Scientist: What surface does this nanobody cover on its target, a prolyl 4-hydroxylase alpha subunit domain-containing protein from leotiomyceta?

The target is: MFGYHRPASTDLHVQIFSQDPFIAYIDNFVSHDEIDHLLKLSKGRYKTSMVYPGDKSHIDNSQRVSESAVLPRDETVIRIEERALAFQGWRGNSTYMQPMKTQRYGVNGFYNFHYDWDSLVEKGNRVTTYMVYLVADCTGGGTNFPRLPRPNDTRWCNIIFCDDDEYDGVTFKPRVGTAVFWENIHSNGSFHRGVRHASLPVKSGQKIGLNIWGWDKDWRPPMKLQD

The starting binder is: EVQLVESGGGLVQAGESLRLSCAASGSTSRILLMGWYRQPPGKQREGVAAIFANNVKLYAESVKGRFAISKANAKNTVYLQMNSLRPEDTAVYYCKVFKGRNAYWGQGTQVTVSS

Here is the predicted structure of the unmutated complex.
């Protein structure tokens, strides 16, 4: 079968994969209509993706091969931001959403192992990440966390690759409309090294993801969730 | 449509306990998570505790070990047992329910902890 199909149920469903680091797999995080809107909104906005060491950015094809589109905050984007903020925040920290990006990966597209936390940034940081799959008409293209222990519980095999002997740790299956959510911090607010991750190479087809990053300080204009 | 009614707030002395309750009514099938947030005087609303439908519980670090979240056996009521209360726990406490793709909030209940 080419690609990963959308689940039959339209209800949002959460599987808590890990409590430390906190990682959840959220089915139906975005609707079919929202996906279509985001794809249309991304059209014409794609640029070669960069890597972000601190406040500087550059293209580095040895680390990342993809295209990114920064989305304007229209009514649909704001609704998804509000949903993301409403789902999280239970540990007490205020978060502010960075402008959303879609990421397009063609064949051999990838993003090598990194953290969304940037140790060179002195003012605030990314404390939460949603990786939302909009298009997964592909083979390969999983989201790998090499430092997570692989569970011996086969019930997880519907969301992770259980027979993966190519990569260490856990690889989440890209599933259309689904988000992988994780906290980049421990419960005490310190940076969590267990969430090192990669977007694995797409072997065939294409993958389009939506990144939603929550920040712990406002180094950008305040996000709506501050209310 | 979900309606939330909080109860159990009040004025207490430091070191005492309170139990907050939040009853959800209306369209309450398939609630994903329920939780408690608080807004201290002059500060932003902050999360306190959450409980998922599968009973996974999460706490803010400042309340871990002192507060306990629970829910009635698949009922639409969430509780917050608040022990060893401190003056910095003074806030309006809000119940939140996440259902479908939406959050629903209660009107809040005041908790005041005097020294």
């Amino acid at each position: 079968m080419f690609g990963y199909h959308r689940p039959a149920s339209t209800d949002l469903h959460v599987q808590i994969f890990s409590q430390d680091p906190f990682i959840a797999y959220i089915d139906n995080f975005v609707s079919h209509d929202e996906i279509d809107h985001l794809l249309k909104l991304s059209k014409g906005r794609y640029k070669t993706s960069m890597v972000y060491p601190g406040d500087k950015s550059h293209i580095d094809n040895s680390q990342r091969v993809s295209e990114s589109a920064v989305l304007p905050r229209d009514e649909t984007v704001i609704r998804i931001e509000e949903r993301a903020l409403a789902f999280q925040g239970w540990r007490g920290n205020s978060t502010y959403m960075q402008p959303m990006k879609t990421q397009r990966y063609g064949v051999n597209g990838f993003y090598n192992f990194h953290y969304d936390w940037d140790s060179l940034v002195e003012k605030g940081n990314r404390v939460t990440t949603y990786m939302v799959y909009l298009v997964a008409d592909c083979t390969g293209g999983g989201t790998n966390f090499p430092r997570l222990p692989r569970p011996n519980d086969t019930r997880w095999c519907n969301i992770i690759f259980c027979d993966d002997d190519e990569y260490d740790g856990v690889t989440f299956k890209p599933r259309v409309g689904t988000a992988v959510f994780w906290e980049n911090i421990h419960s005490n607010g310190s940076f969590h090294r267990g969430v090192r991750h990669a977007s694995l190479p797409v072997k065939s087809g294409q993958k389009i993801g939506l990144n939603i990053w929550g920040w712990d300080k406002d180094w950008r204009p305040p996000m709506k969730l501050q209310d | 449509e979900v309606q939330l009614v909080e109860s159990g707030g009040g004025l207490v002395q430091a070191g005492e306990s309170l139990r907050l309750s939040c009853a959800a009514s209306g369209s309450t099938s398939r609630i994903l998570l329920m939780g408690w947030y608080r807004q201290p005087p002059g500060k932003q609303r902050e999360g306190v505790a959450a409980i998922f439908a599968n009973n996974v519980k999460l706490y803010a670090e400042s309340v871990k070990g002192r507060f306990a979240i629970s829910k009635a056996n698949a009922k639409n009521t969430v509780y917050l047992q608040m022990n060893s209360l401190r003056p910095e726990d003074t806030a309006v406490y809000y119940c939140k329910v996440f259902k479908g793709r939406n959050a629903y909030w209660g009107q809040g209940t005041q908790v005041t902890v005097s020294s």

Colleague: A largely hydrophobic patch, comprising target Leu12 and Phe22 in loops, Val14 and Ile16 in strand structure, and helical Ala86, Phe87 and Trp90. Numbering runs sequentially along each chain, without an antibody scheme. All structures and binding effects here are computed predictions, not measurements.

Scientist: In the first round, does L32Q make the binder attach better?

Colleague: Yes, it is predicted to attach better. In CDR1, glutamine lies against target Leu12 and Val14 just as leucine does, while binder Phe52 gains contact with target Val14, which may explain the improvement. L32Q joins the parent sequence, the best design so far, on which each new round builds.

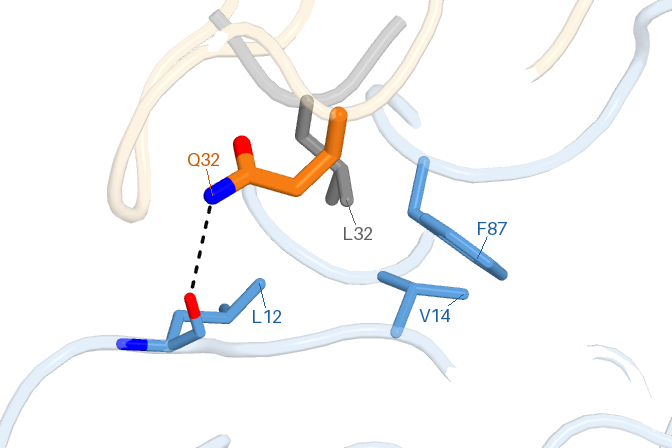
L32Q is shown with the old side chain gray, the new one orange, and target Leu12, Val14 and Phe87 blue. Here and below, any dashes link polar atoms that lie close in one sampled model; a bond that most other predictions lack is treated as absent in the text.

Scientist: Is binding stronger or weaker with V56A+Y59W+R101I?

Colleague: Far weaker, by prediction. In the parent's CDR2, Val56 meets target Ile16 and Gln19, and Tyr59 grazes target Arg91. In CDR3, Arg101 rests against target Leu12, Ser31 and Arg83 and hydrogen-bonds to the Asn28 backbone. The variant cannot be placed reliably, and no single mutation can be blamed.

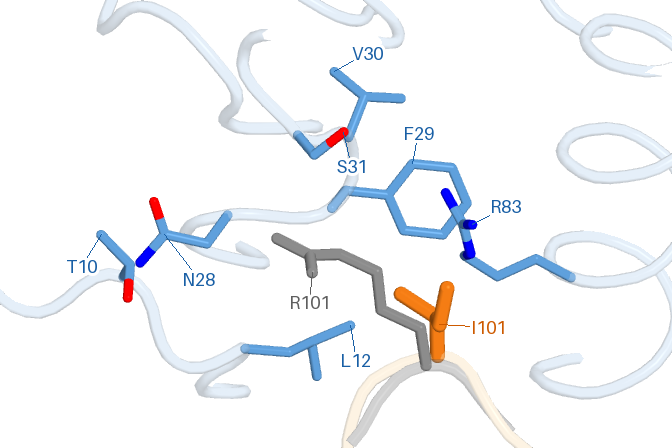
R101I is overlaid on the parent's pose near target Leu12, Asn28, Ser31 and Arg83.

Scientist: What does R101D alone do to binding?

Colleague: It greatly impairs predicted binding, leaving no trustworthy pose. Binder Arg101 sits near the like-charged target Arg83, so an acid might seem attractive. Probably arginine's reach and backbone hydrogen bond outweigh any repulsion, and the short aspartate cannot replace them.

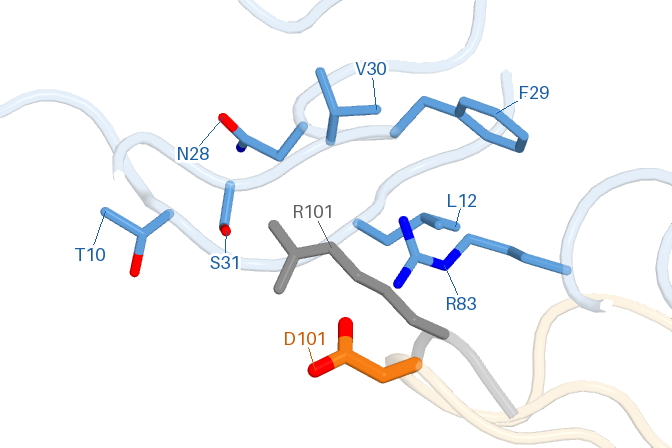
R101D is overlaid on the parent's pose beside target Leu12, Asn28 and Arg83.

Scientist: Does L58R+F98L+R101G compromise recognition of the target?

Colleague: Yes, predicted recognition suffers badly. In CDR2, Arg58 keeps leucine's contacts with target Phe22 and Trp90, adding a salt bridge to Glu183 and a hydrogen bond to the Gln19 backbone. But in CDR3, Leu98 loses phenylalanine's hold on target Leu12, Ala86 and Phe87, and Gly101 only brushes target Leu12. The pose shifts, and the CDR3 losses plausibly outweigh the gains.

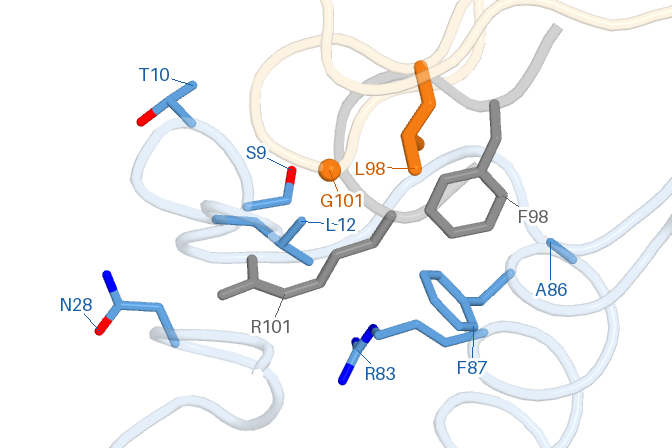
R101G and F98L appear with target Leu12, Asn28, Arg83, Ala86 and Phe87.

Scientist: Does the binder attach better after V56I+L58V?

Colleague: No, it is expected to attach far less well, and no dependable pose emerges. Both mutations stay hydrophobic, so shape may matter. Valine may fall short of target Phe22 and Trp90, or isoleucine may crowd target Ile16 and Gln19.

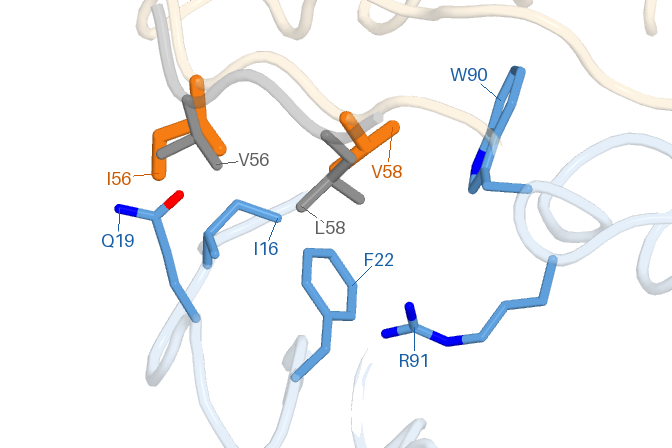
L58V and V56I appear with target Ile16, Gln19, Phe22 and Trp90.

Scientist: Which word fits binding with Q32W+L58V+G100Y, stronger or weaker?

Colleague: Weaker, in the prediction, and the binder sits differently. Its residue 32 leaves target Leu12 and Val14 for Phe87, Gly89 and Trp90, while its residue 58 moves to target Asp11 and Leu12. Where CDR3 Gly100 skims target Leu12, tyrosine instead meets target Phe22, Trp90 and Ser187 and hydrogen-bonds to Glu183. The new rings may compete for the aromatic patch.

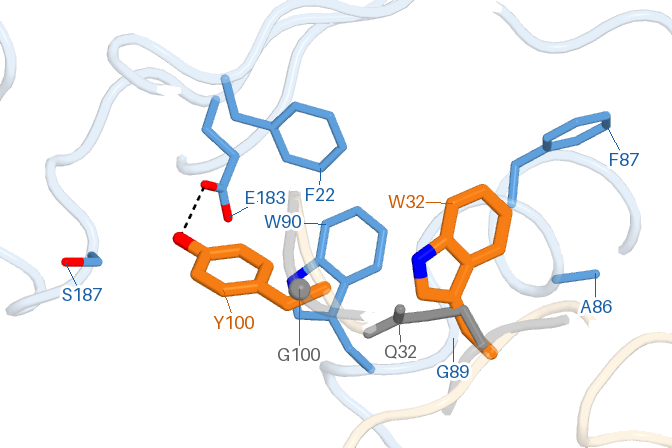
Q32W and G100Y appear near target Phe22, Phe87, Trp90 and Glu183, with the old binder laid onto the new pose.

Scientist: Explain what N54A does to binding.

Colleague: It severely impairs modelled binding, and the binder's placement becomes uncertain. Asn54 in CDR2 hardly reaches target Ile16, so the contacts don't explain this. The asparagine might support the loop's shape.

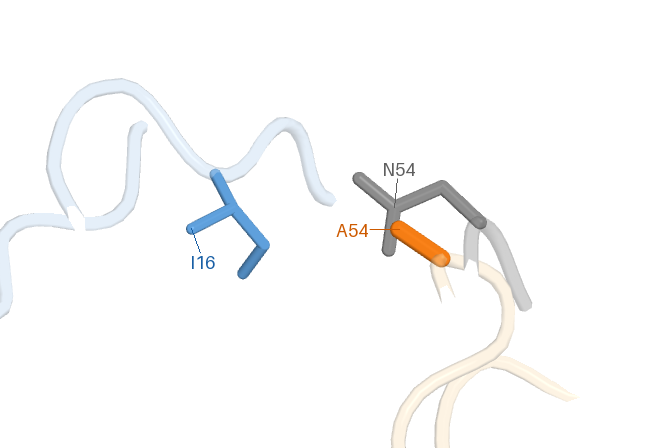
N54A is shown beside target Ile16.

Scientist: Is recognition compromised by Q32V+F98L?

Colleague: Yes, it is predicted to suffer. Binder Val32 still meets target Leu12 and Val14, but binder Leu98 retains only target Phe87. Binder Gly47 also loses its backbone hydrogen bond to target Gly92, and binder Phe52 parts from target Trp90. Sparser packing may be the cost in this parent.

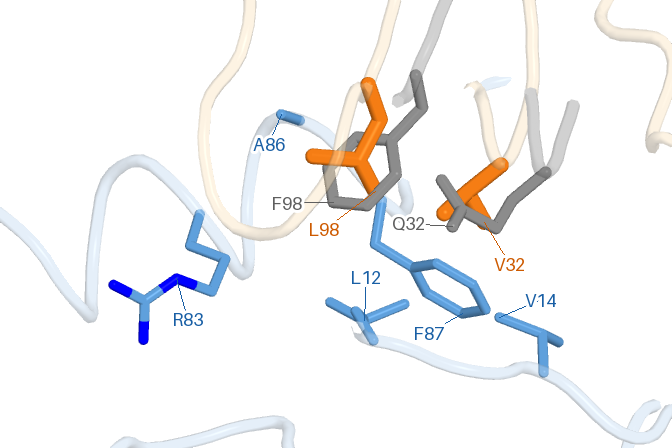
F98L and Q32V appear with target Leu12, Val14, Ala86 and Phe87.

Scientist: With L58R+G100N, does the binder attach better than before?

Colleague: Yes, computed attachment improves. Binder Arg58 stays against target Phe22 and Trp90 and forms a salt bridge with Glu183, suiting its long hydrocarbon stem and charged tip. Binder Asn100 turns a glancing contact with target Leu12 into a hydrogen bond to its backbone. Either could be responsible. The pose shifts, gaining a hydrogen bond from binder Arg45 to target Asn93 but losing framework links to target Gln88, Arg91 and Gly92. Both mutations join the parent sequence.

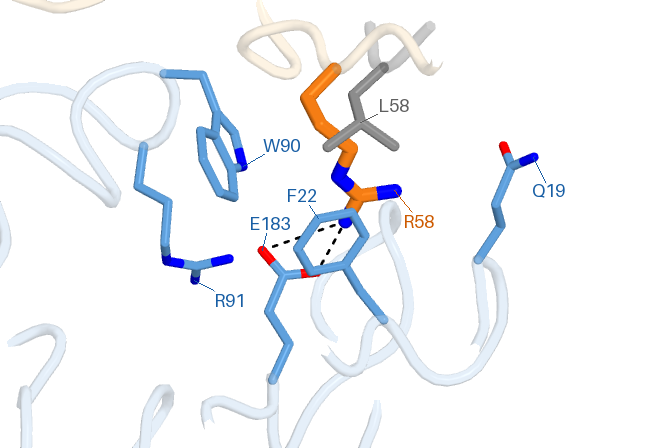
L58R is shown with target Phe22, Trp90 and Glu183.

Scientist: Is R58S+R101S a stronger or weaker binder?

Colleague: Much weaker, as modelled, with no reliable pose. Serine is probably too short to replace either binder Arg58, which reaches target Glu183, or binder Arg101, which now hydrogen-bonds to the backbones of target Thr10 and Asn28.

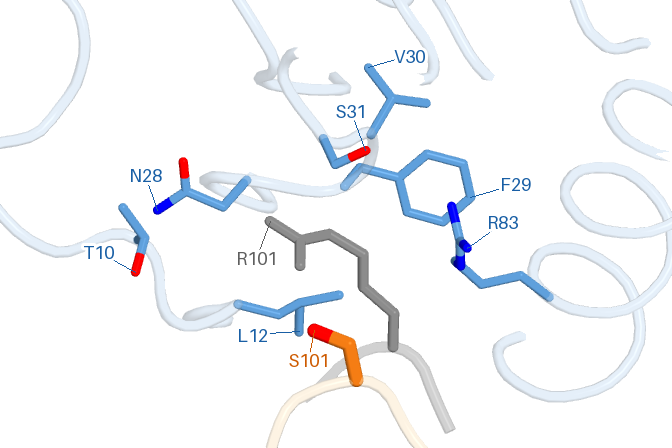
R101S is overlaid on the parent's pose near target Thr10, Leu12, Asn28 and Arg83.

Scientist: How does K96E+N100H+R101K affect binding?

Colleague: It sharply impairs predicted binding. Binder Lys101 keeps arginine's hydrogen bonds, yet CDR3 Glu96 loses lysine's bond to the target Ala86 backbone, and binder His100 trades the target Leu12 backbone for Asp11. Glutamate cannot donate a hydrogen bond to a backbone carbonyl, making K96E a suspect, though none of the three is isolated.

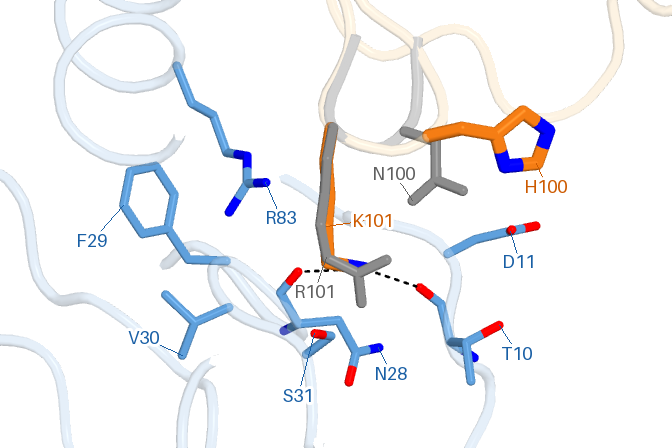
R101K and N100H appear with target Thr10, Asp11, Asn28 and Arg83.

Scientist: Does Q32V+F98L+N102D compromise recognition?

Colleague: No, predicted recognition improves, and all three enter the parent sequence. Binder Val32 keeps target Leu12 and Val14 but gives up His13 and a hydrogen bond to the Val14 backbone. Binder Leu98 exchanges target Leu12, Arg83 and Ala86 for Phe87. CDR3 position 102 has no lasting contact either way. Elsewhere, binder Arg30, Ile31 and Lys96 gain packing against target Asp11, Met1 and Ala86 respectively, while the bond to target Asn93 disappears. Since Q32V+F98L fares worse in the earlier parent, the difference presumably comes from N102D, the changed parent, or both.

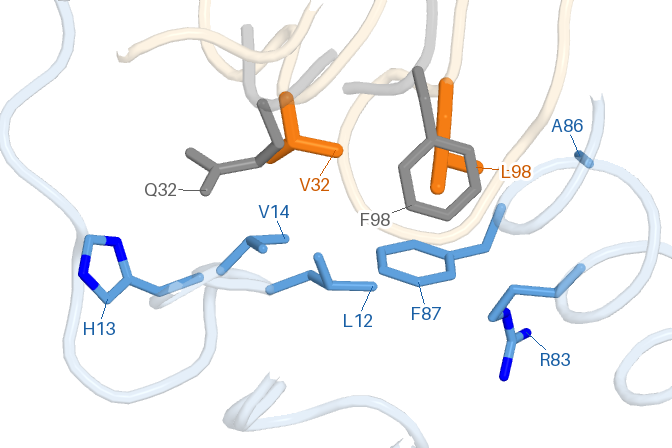
F98L and Q32V appear with target Leu12, His13, Val14, Arg83, Ala86 and Phe87.

Scientist: Does M34A+I51W make the binder attach better?

Colleague: No, it is predicted to attach less well. In the parent, CDR1 Met34 touches target Met1 and Phe2, and CDR2 Ile51 touches that same Phe2. Neither replacement holds on, and binder Ile31 and Lys71 lose their contacts there too. The pair probably reshapes a hydrophobic seat for the target's N-terminus.

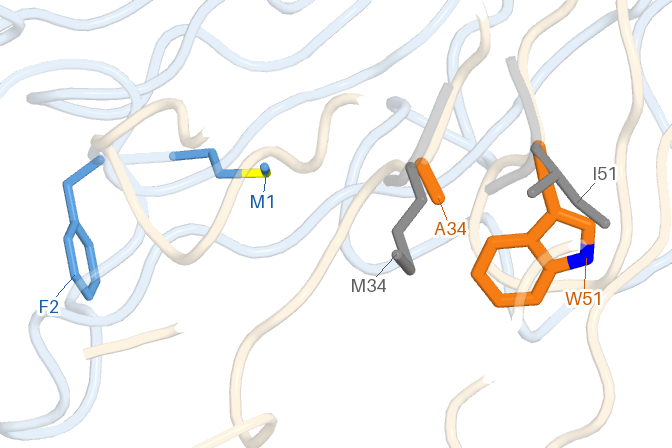
M34A and I51W are shown with target Met1 and Phe2.

Scientist: Stronger or weaker for M34S+R58V+N100I?

Colleague: Far weaker, computationally, without a credible pose. The mutations remove the side chains that meet target Met1 and Phe2, pair with Glu183 and hydrogen-bond to the Leu12 backbone. Any of those losses could contribute.

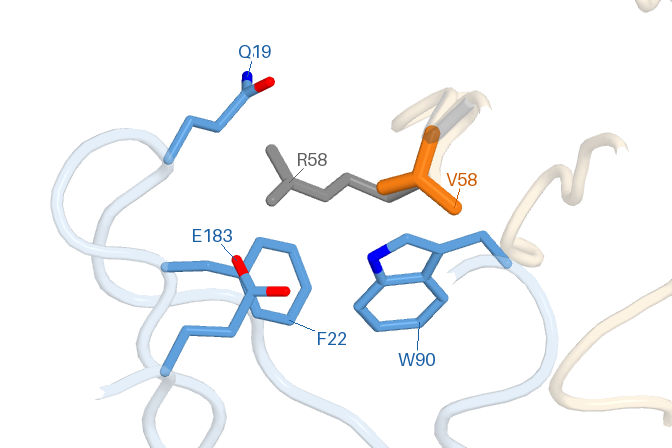
R58V is overlaid on the parent's pose near target Gln19, Phe22, Trp90 and Glu183.

Scientist: What does K96I+N100Y do to binding?

Colleague: It greatly impairs expected binding. Binder Ile96 still meets target Ala86, but binder Tyr100 hydrogen-bonds to the target backbone at Thr10 instead of Leu12 and leans on Asp11. Binder Ile31 loses target Met1 and Phe2, and binder Met34 also loses that Phe2. The changes in CDR3 may disturb the fit farther away.

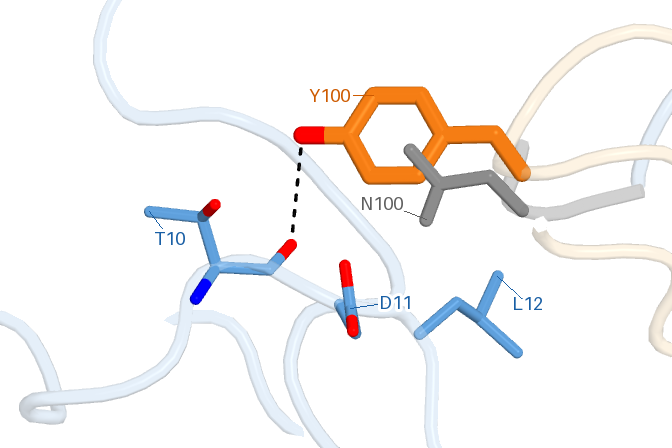
N100Y is shown with target Thr10, Asp11 and Leu12.

Scientist: Which design is best overall?

Colleague: The one from round twelve, carrying L32V+L58R+F98L+G100N+N102D relative to the start. Its predicted binding is far better, and its interface is confidently modelled.

Its sequence is: EVQLVESGGGLVQAGESLRLSCAASGSTSRIVLMGWYRQPPGKQREGVAAIFANNVKRYAESVKGRFAISKANAKNTVYLQMNSLRPEDTAVYYCKVLKNRDAYWGQGTQVTVSS

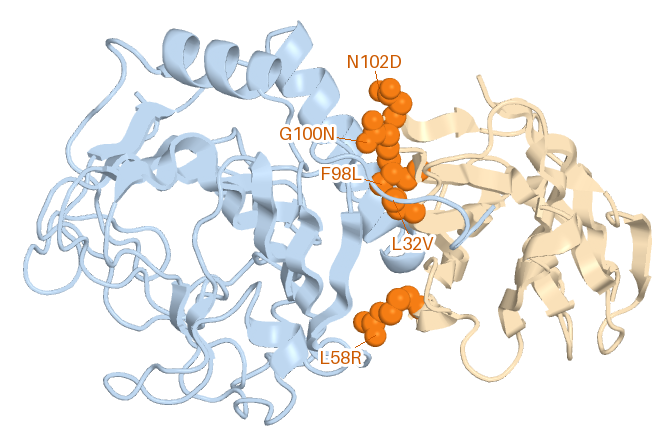
The final complex shows the target pale blue and the binder pale orange, with side chains that differ from the start as orange spheres.

Scientist: So what does this target want from a binder?

Colleague: The predictions favor a hydrophobic center with polar anchors around it. Binder Phe52 covers target Val14, Ile16, Phe22, Phe87 and Trp90, with binder Leu33 and Leu98 also against that Phe87. Binder Ile31, Met34 and Ile51 seat the target's N-terminus. Binder position 32 accepts glutamine or valine, and 98 phenylalanine or leucine, depending on the surrounding sequence.

For anchors, they favor binder Arg58 reaching past target Phe22 and Trp90 to Glu183, binder Asn100 bonding to the target Leu12 backbone, and binder Arg101 bonding to the target backbone at Thr10 and Asn28. The clearest things to avoid in the binder are aspartate at 101 and alanine at 54, each very costly alone. Combined mutations also argue, less directly, against short side chains at 58 or 101, bulky ones at 100, and replacing Met34 or Lys96.